# Mutating a nanobody against a viral ACB domain-containing protein

A methionine sits on a helix beside a lysine, just past a loop bearing a phenylalanine. It marks the site considered here, on the ACB domain-containing protein of Florenciella sp. virus SA2. All structures and binding effects below were inferred by computation, not observed in experiments.

Target sequence: MNKSNLENKFDMSCMLIKTLVRPPSDKDLLYLYGMYKQATIGNCNDVEPSKFNMKQHAKWEAWSMKKDIHKSVAMAFYIAKVDEIFVALNKR

Starting nanobody (VHH): EVKLVESGGGLVQPGGSLRLSCAASGSNANLFVMGWYRQTPGKQRDLVADITSFGKTGYGDSVKGRFTISRDNTKNTVYLQMNSLKPEDTAVYYCYGENLRDNSYWGQGTQVTVSS

Computed backbone of the complex, before any changes:
């Protein structure tokens, strides 16, 4: 089965973001994480983690806030965020 | 690689105050979570307080209302203001940090002793 053009761009964006020597900001990382999970799995059905586990809770929240975004739309949002990050790096 | 360096520990009388600091240095020293754990001999490390890079805080039940955590992201430094200290607060205090990927880091610890 052939991947769509959107899916190919999404896969490329996932690869590109991993090439950064300096990771994106925490805000951008959580945004990308949430859109990635929404794009690949769909709505979050995981139980809310303990608030004392701040990392897991932040990641769960970032995914849960993307509820009901269609997978293809989440792919598009992910791609756009990666493009934005790379444009900002090139202007530096 | 990130290095955490604690300071501010020491000896204080009951009811006194101390302020702990922990500075993160190295590549990618912008940690998502920074905070403090404490340990008495023979026990596990217990969460004292933590704070995200966005300013969200958490506290252990035994320190709520007495301790305040804050951070300065421009200095990659977390602070723990410890008020109304009790002998039960005596422990080695460890700075802790983690990024959103897979890495976590610990300091070497600083002794806090609350005694007459």
């Amino acid at each position: 089965m052939n991947k769509s053009n959107l899916e190919n761009k999404f896969d490329m964006s996932c690869m590109l973001i991993k090439t950064l020597v300096r990771p994106p900001s925490d805000k951008d990382l959580l945004y990308l994480y949430g859109m990635y999970k929404q794009a690949t799995i769909g709505n979050c059905n995981d139980v809310e983690p303990s608030k004392f586990n701040m990392k897991q809770h932040a990641k769960w929240e970032a995914w849960s806030m993307k509820k009901d975004i269609h997978k293809s739309v989440a792919m598009a949002f992910y791609i756009a965020k990666v493009d934005e990050i790379f444009v900002a790096l090139n202007k530096r | 690689e990130v290095k955490l360096v604690e300071s501010g520990g020491g000896l204080v009388q009951p009811g006194g105050s101390l302020r702990l600091s922990c500075a993160a240095s190295g590549s990618n020293a912008n940690l998502f979570v920074m905070g403090w754990y404490r340990q008495t001999p023979g026990k596990q490390r217990d969460l004292v307080a933590d704070i995200t890079s966005f300013g969200k805080t958490g506290y252990g039940d035994s320190v709520k209302g007495r301790f305040t955590i804050s951070r300065d992201n421009t200095k990659n430094t977390v602070y723990l203001q410890m008020n109304s200290l009790k002998p039960e607060d005596t422990a080695v205090y460890y700075c802790y940090g983690e990024n959103l990927r897979d890495n976590s880091y610990w300091g070497q610890g600083t002794q806090v002793t609350v005694s007459s």

Residues are numbered sequentially along each chain, not by an antibody scheme. The starting nanobody met the target through all three CDRs, facing helical residues such as D26, L29, L30, M54 and K55 and loop residues such as P23 and F52. Each step mutated the parent, meaning the best design up to that point.

## Step 1: N99D/R101D

Grafting N99D/R101D onto the parent was predicted to loosen its grip greatly. In the parent, both CDR3 residues made backbone hydrogen bonds to the target's K55, whereas the variant could not be placed reliably. Acidic side chains might seem to suit a lysine, but these bonds used the main chain, and the added charge may have disturbed the loop.

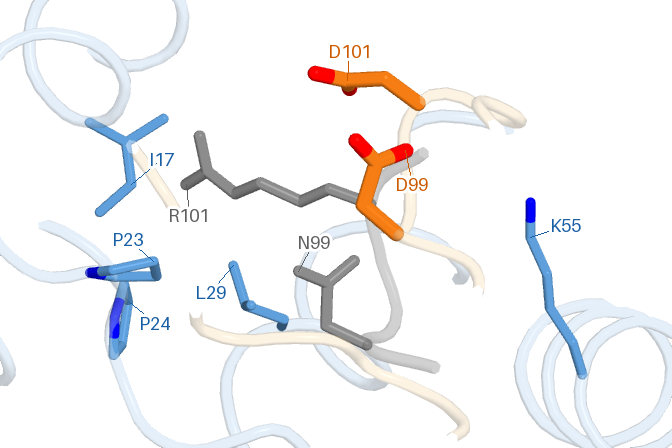
N99D/R101D near target I17, P23, P24, L29 and K55, with old side chains in gray, new ones in orange and target residues in blue. In every panel, a dashed line is a polar contact in that particular model; the text counts only contacts that most of the models share.

## Step 2: F32P/L100I

Judged against the parent, the F32P/L100I variant's modelled hold was far looser. F32 in CDR1 had packed against the target's D26, K55 and A58, and L100 in CDR3 against its D26, L29 and L30. No dependable binding mode remained. Proline removes the aromatic ring and constrains the backbone, while isoleucine moves a branch, and this step could not separate their effects.

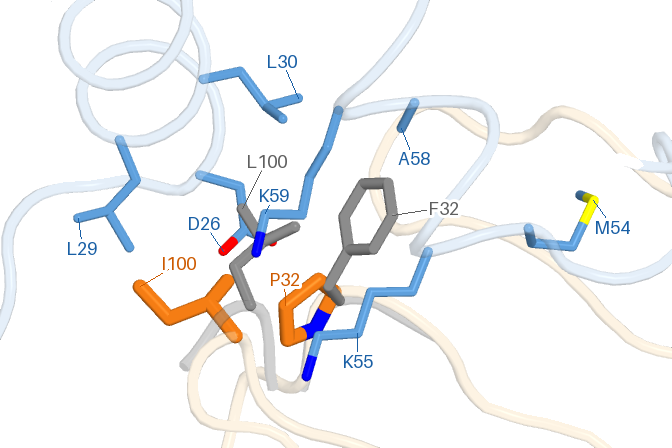
F32P/L100I laid onto the parent's pose, near target D26, L29, L30, M54, K55 and A58.

## Step 3: S53N

The S53N variant was expected to bind much worse. S53 in CDR2 had hydrogen-bonded to the target's D26, and with asparagine the complex became uncertain. An amide can also donate a hydrogen bond, so its greater size or different reach was the likelier problem.

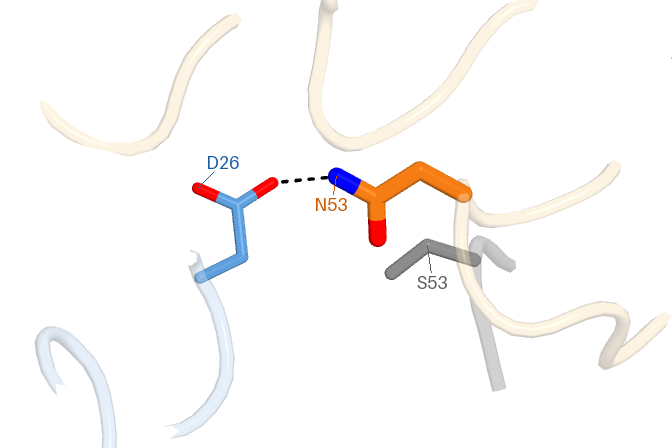
S53N beside target D26.

## Step 4: E98Q/D102Y

Introducing E98Q/D102Y sharply weakened the computed grip. In CDR3, E98 had packed against the target's K55 and formed a salt bridge with it, while D102 only grazed that lysine. The variant had no convincing placement. Losing negative charge near K55 may have mattered, as may the bulk of tyrosine.

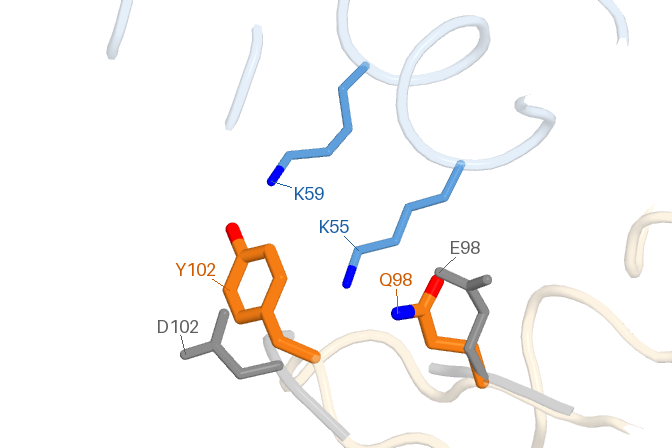
E98Q/D102Y laid onto the parent's pose, near target K55 and K59.

## Step 5: Y59V

Compared with the parent, the Y59V variant had a looser predicted hold. Y59 in CDR2 merely brushed the target's F52, yet with valine the nanobody's position on the target was unresolved. So faint a contact did not explain the loss.

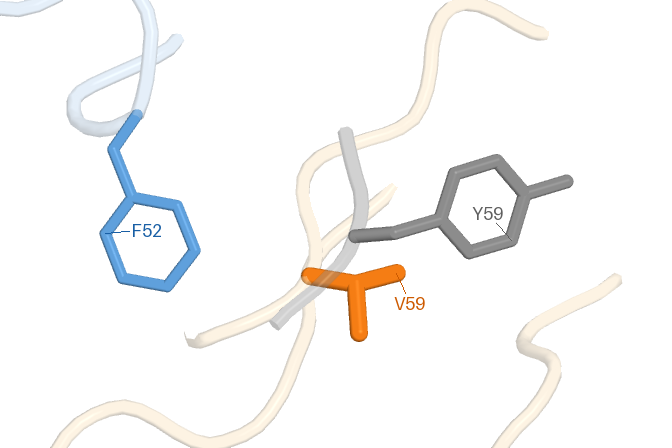
Y59V near target F52.

## Step 6: L100I

The L100I variant bound much worse in the prediction. The CDR3 leucine had rested on the target's D26, L29 and L30, and isoleucine left no trustworthy complex. The two side chains are equally large and similarly hydrophobic, which pointed to shape. This mutation could by itself account for the loss in step 2, leaving the effect of F32P unknown.

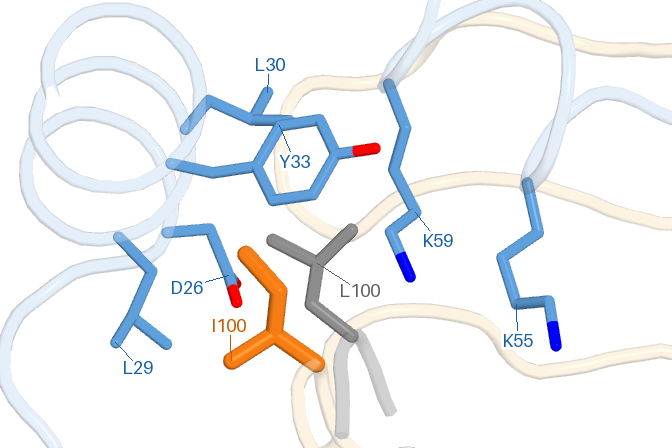
L100I near target D26, L29, L30, Y33, K55 and K59.

## Step 7: T57V

Adding T57V left the modelled grip about unchanged. Threonine and valine at this CDR2 position both made only glancing contact with the target's M54, so trading a hydroxyl for a methyl apparently mattered little. The starting design remained the parent.

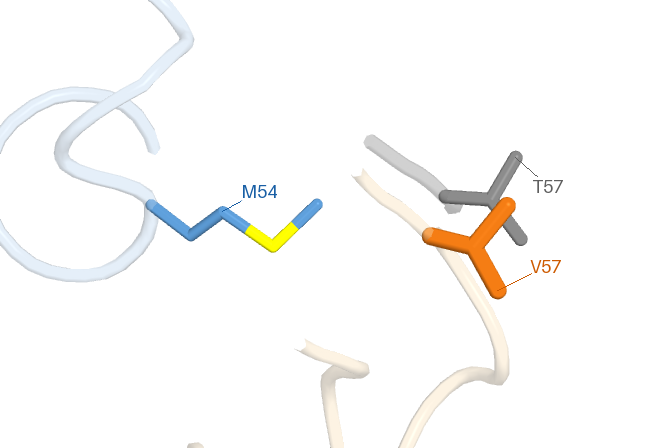
T57V near target M54.

## Step 8: G58N

Against the parent, the G58N variant's predicted hold was firmer. The CDR2 glycine had scarcely reached the target's M54. Asparagine packed against both M54 and F52 of the target and hydrogen-bonded to the backbone of its K51. A short polar side chain seemed to fill unused space while finding a partner in the target's loop. G58N was carried forward.

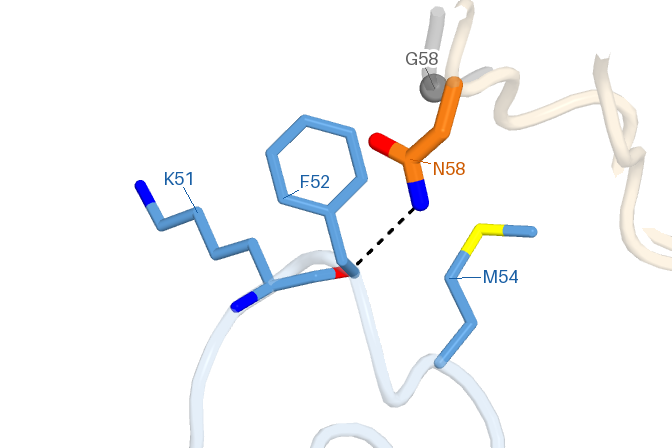
G58N near target K51, F52 and M54.

## Step 9: N28D/N30R

The N28D/N30R variant was predicted to bind better. In CDR1, D28 lay against the target's P23 just as N28 had. N30 had lacked a steady contact, whereas R30 hydrogen-bonded to the backbone of P23, despite approaching the like charge of the target's R22. Arginine's reach offered a plausible explanation, but neither mutation was tested alone. Both joined G58N in the parent.

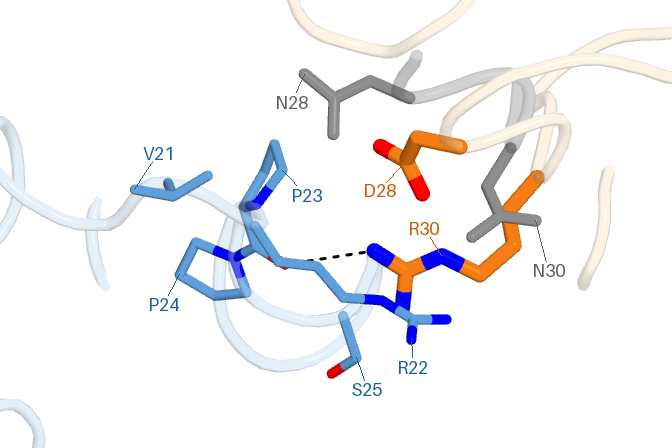
N28D/N30R near target V21, R22, P23, P24 and S25.

## Step 10: D102Q

Placing D102Q on this parent greatly loosened its computed grip. Glutamine, like aspartate, hardly touched the target's K55. The binder's E98 even regained its salt bridge to K55, which the parent by then lacked. The contacts did not account for the result, though the aspartate may have supported CDR3's shape or supplied useful charge.

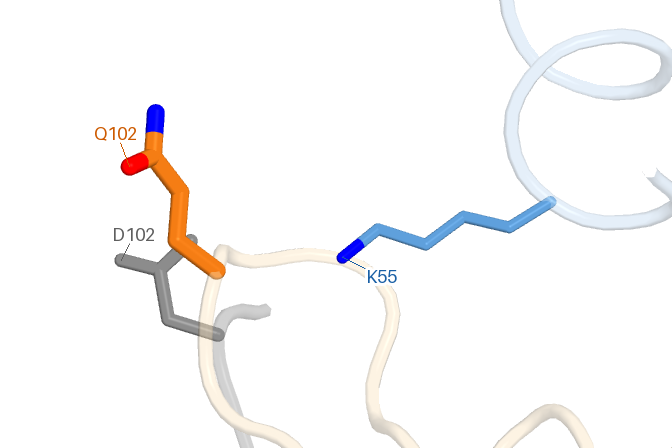
D102Q near target K55.

## Step 11: S53R

Relative to the parent, the S53R variant's expected hold was far looser. Arginine replaced serine's hydrogen bond to the target's D26 with a salt bridge, and the bridge from the binder's E98 to target K55 reappeared. However, the binder's V33 lost its packing on target M54. As with asparagine, a larger side chain seemed to fit poorly here, even with a complementary charge.

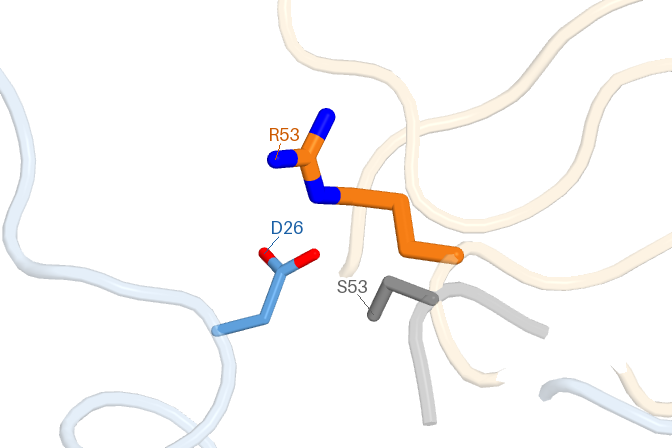
S53R beside target D26.

## Step 12: L100I

The L100I variant, now made on the newer parent, was computed to bind worse. Isoleucine kept contact with the target's L29 and L30 but no longer packed on D26, and the binder's R101 lost its backbone hydrogen bond to target K55. Branching closer to the main chain may have shifted CDR3, which would also fit the larger loss in step 6.

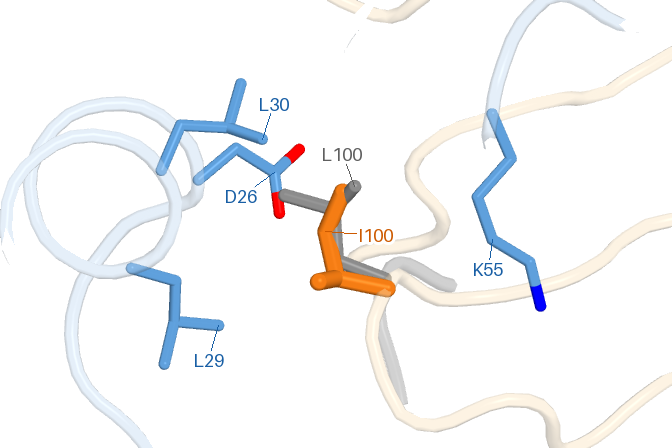
L100I near target D26, L29, L30 and K55.

## Step 13: D50N

Grafting D50N onto the parent improved its predicted grip. The aspartate at the base of CDR2 had packed against the target's M54. Asparagine kept that contact and added a hydrogen bond to the backbone of target F52. Elsewhere, the binder's F32 gained packing on target L30, and its V33 on target K55. A neutral amide can donate to a backbone carbonyl, as a carboxylate cannot, and is probably easier to bury beside methionine. D50N was carried forward.

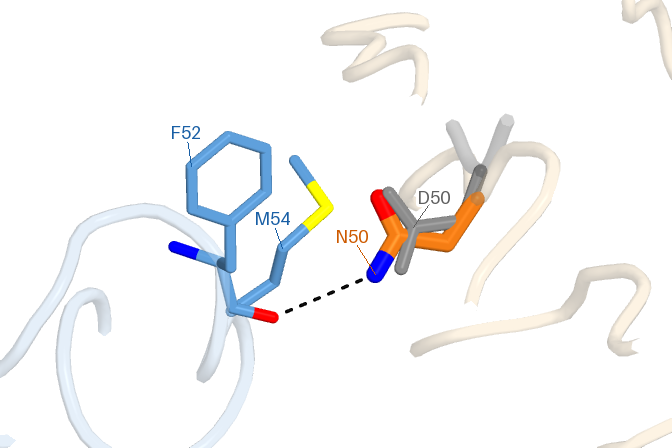
D50N near target F52 and M54.

## Step 14: R30K/S53Y

Judged against the new parent, the R30K/S53Y variant's modelled hold was much looser. In that parent, the binder's R30 hydrogen-bonded to the backbone of target P23 and P24, packed on S25 and formed a salt bridge with D26. The binder's S53 also hydrogen-bonded to D26. The variant gave no credible complex, and either mutation could have been responsible, since both altered partners of that aspartate.

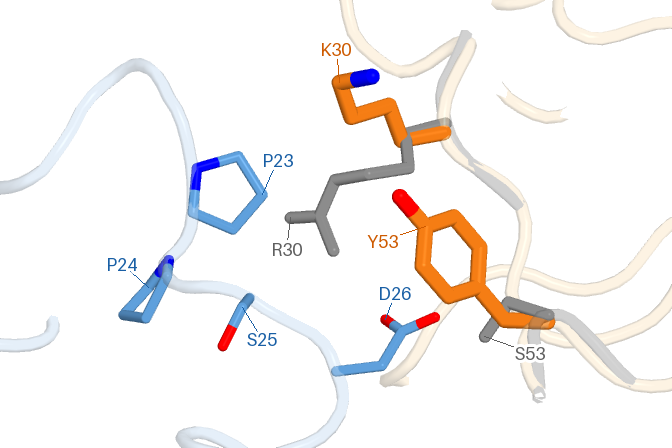
R30K/S53Y laid onto the parent's pose, near target P23, P24, S25 and D26.

## Step 15: S53L

The S53L variant was expected to bind far worse. Leucine could not reproduce serine's hydrogen bond to the target's D26, and no reliable arrangement emerged. Amide, basic and hydrophobic replacements had now all fared badly, suggesting that this position needed serine's small size along with its hydroxyl.

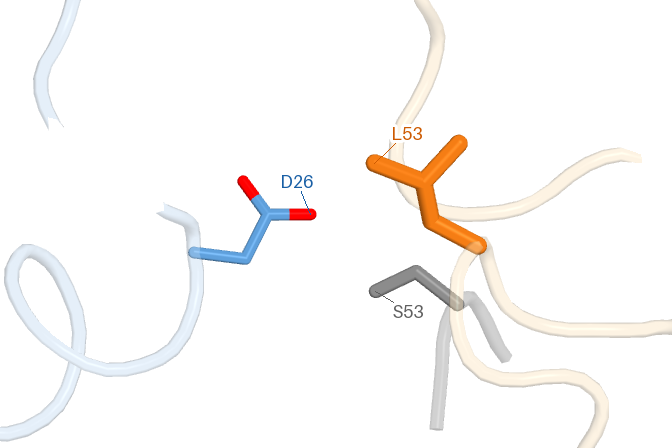
S53L beside target D26.

## Step 16: T52L

Introducing T52L greatly weakened the predicted grip. Leucine at this CDR2 position still packed against the target's M54, as threonine had. But the binder's D28 lost its packing on target P23, and the binder's F54 lost its packing on target D26. The larger side chain may have nudged the nanobody out of register.

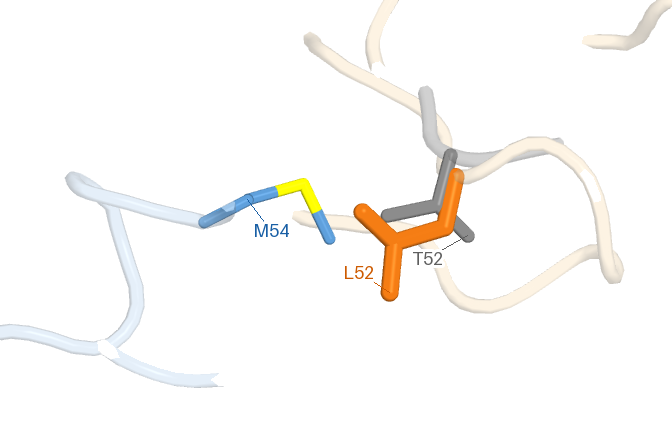
T52L beside target M54.

## Step 17: R30K/N99L

Compared with the parent, the R30K/N99L variant's computed hold was looser. In CDR3, L99 preserved the backbone hydrogen bond that N99 had made to the target's K55. In CDR1, K30 kept no stable contact, giving up arginine's interactions with target P23 through D26. Lysine has the charge but lacks the broad guanidinium group, which made R30K the likelier cause, although N99L could not be excluded.

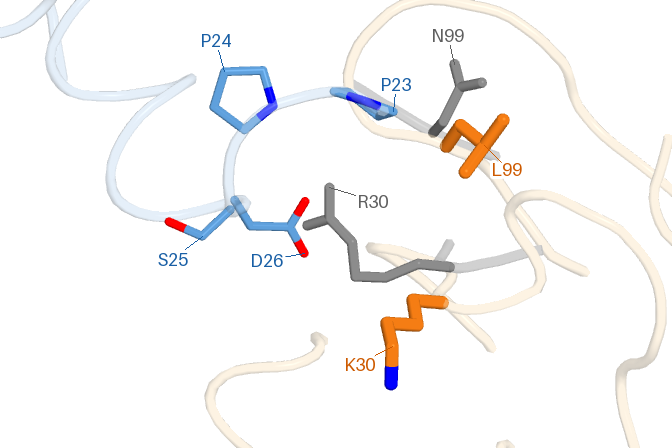
R30K/N99L with target P23, P24, S25 and D26.

## The resulting nanobody

The best design overall came from step 13 and carried N28D/N30R/D50N/G58N. It was predicted to bind far better than the starting nanobody, with a confidently modelled interface.

Final sequence: EVKLVESGGGLVQPGGSLRLSCAASGSDARLFVMGWYRQTPGKQRDLVANITSFGKTNYGDSVKGRFTISRDNTKNTVYLQMNSLKPEDTAVYYCYGENLRDNSYWGQGTQVTVSS

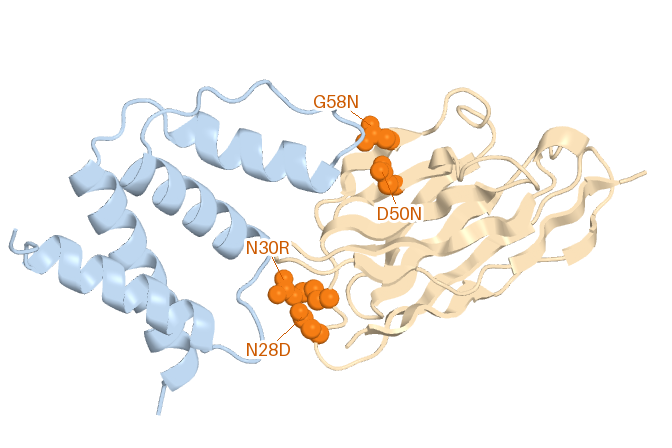
The final complex, with the target in pale blue, the binder in pale orange and side chains that differ from the start as orange spheres.

## What this target wants from a binder

Around the target's K51, F52 and M54, the predictions favored short, neutral amides at binder positions 50 and 58, which combined packing with hydrogen bonds to the target's backbone. The binder's V33, L47, T52 and K56 completed this patch, where threonine at 52 was preferred to the bulkier leucine.

At the target's D26 and the loop before it, the models favored a small serine at binder position 53. They also supported arginine at 30 alongside aspartate at 28, although these were only gained as a pair. The binder's F32, F54 and L100 covered the neighboring helical surface around target L30, with leucine preferred to isoleucine at 100. Target K55 was held by packing from the binder's F32, V33 and E98 and by backbone hydrogen bonds from N99 and R101.

The predictions argued against enlarging binder positions 52 and 53, making 99 and 101 acidic together, or assuming that lysine could stand in for R30. They also favored keeping the binder's Y59 and D102 despite their faint contacts, and a new salt bridge was no guarantee of stronger predicted binding.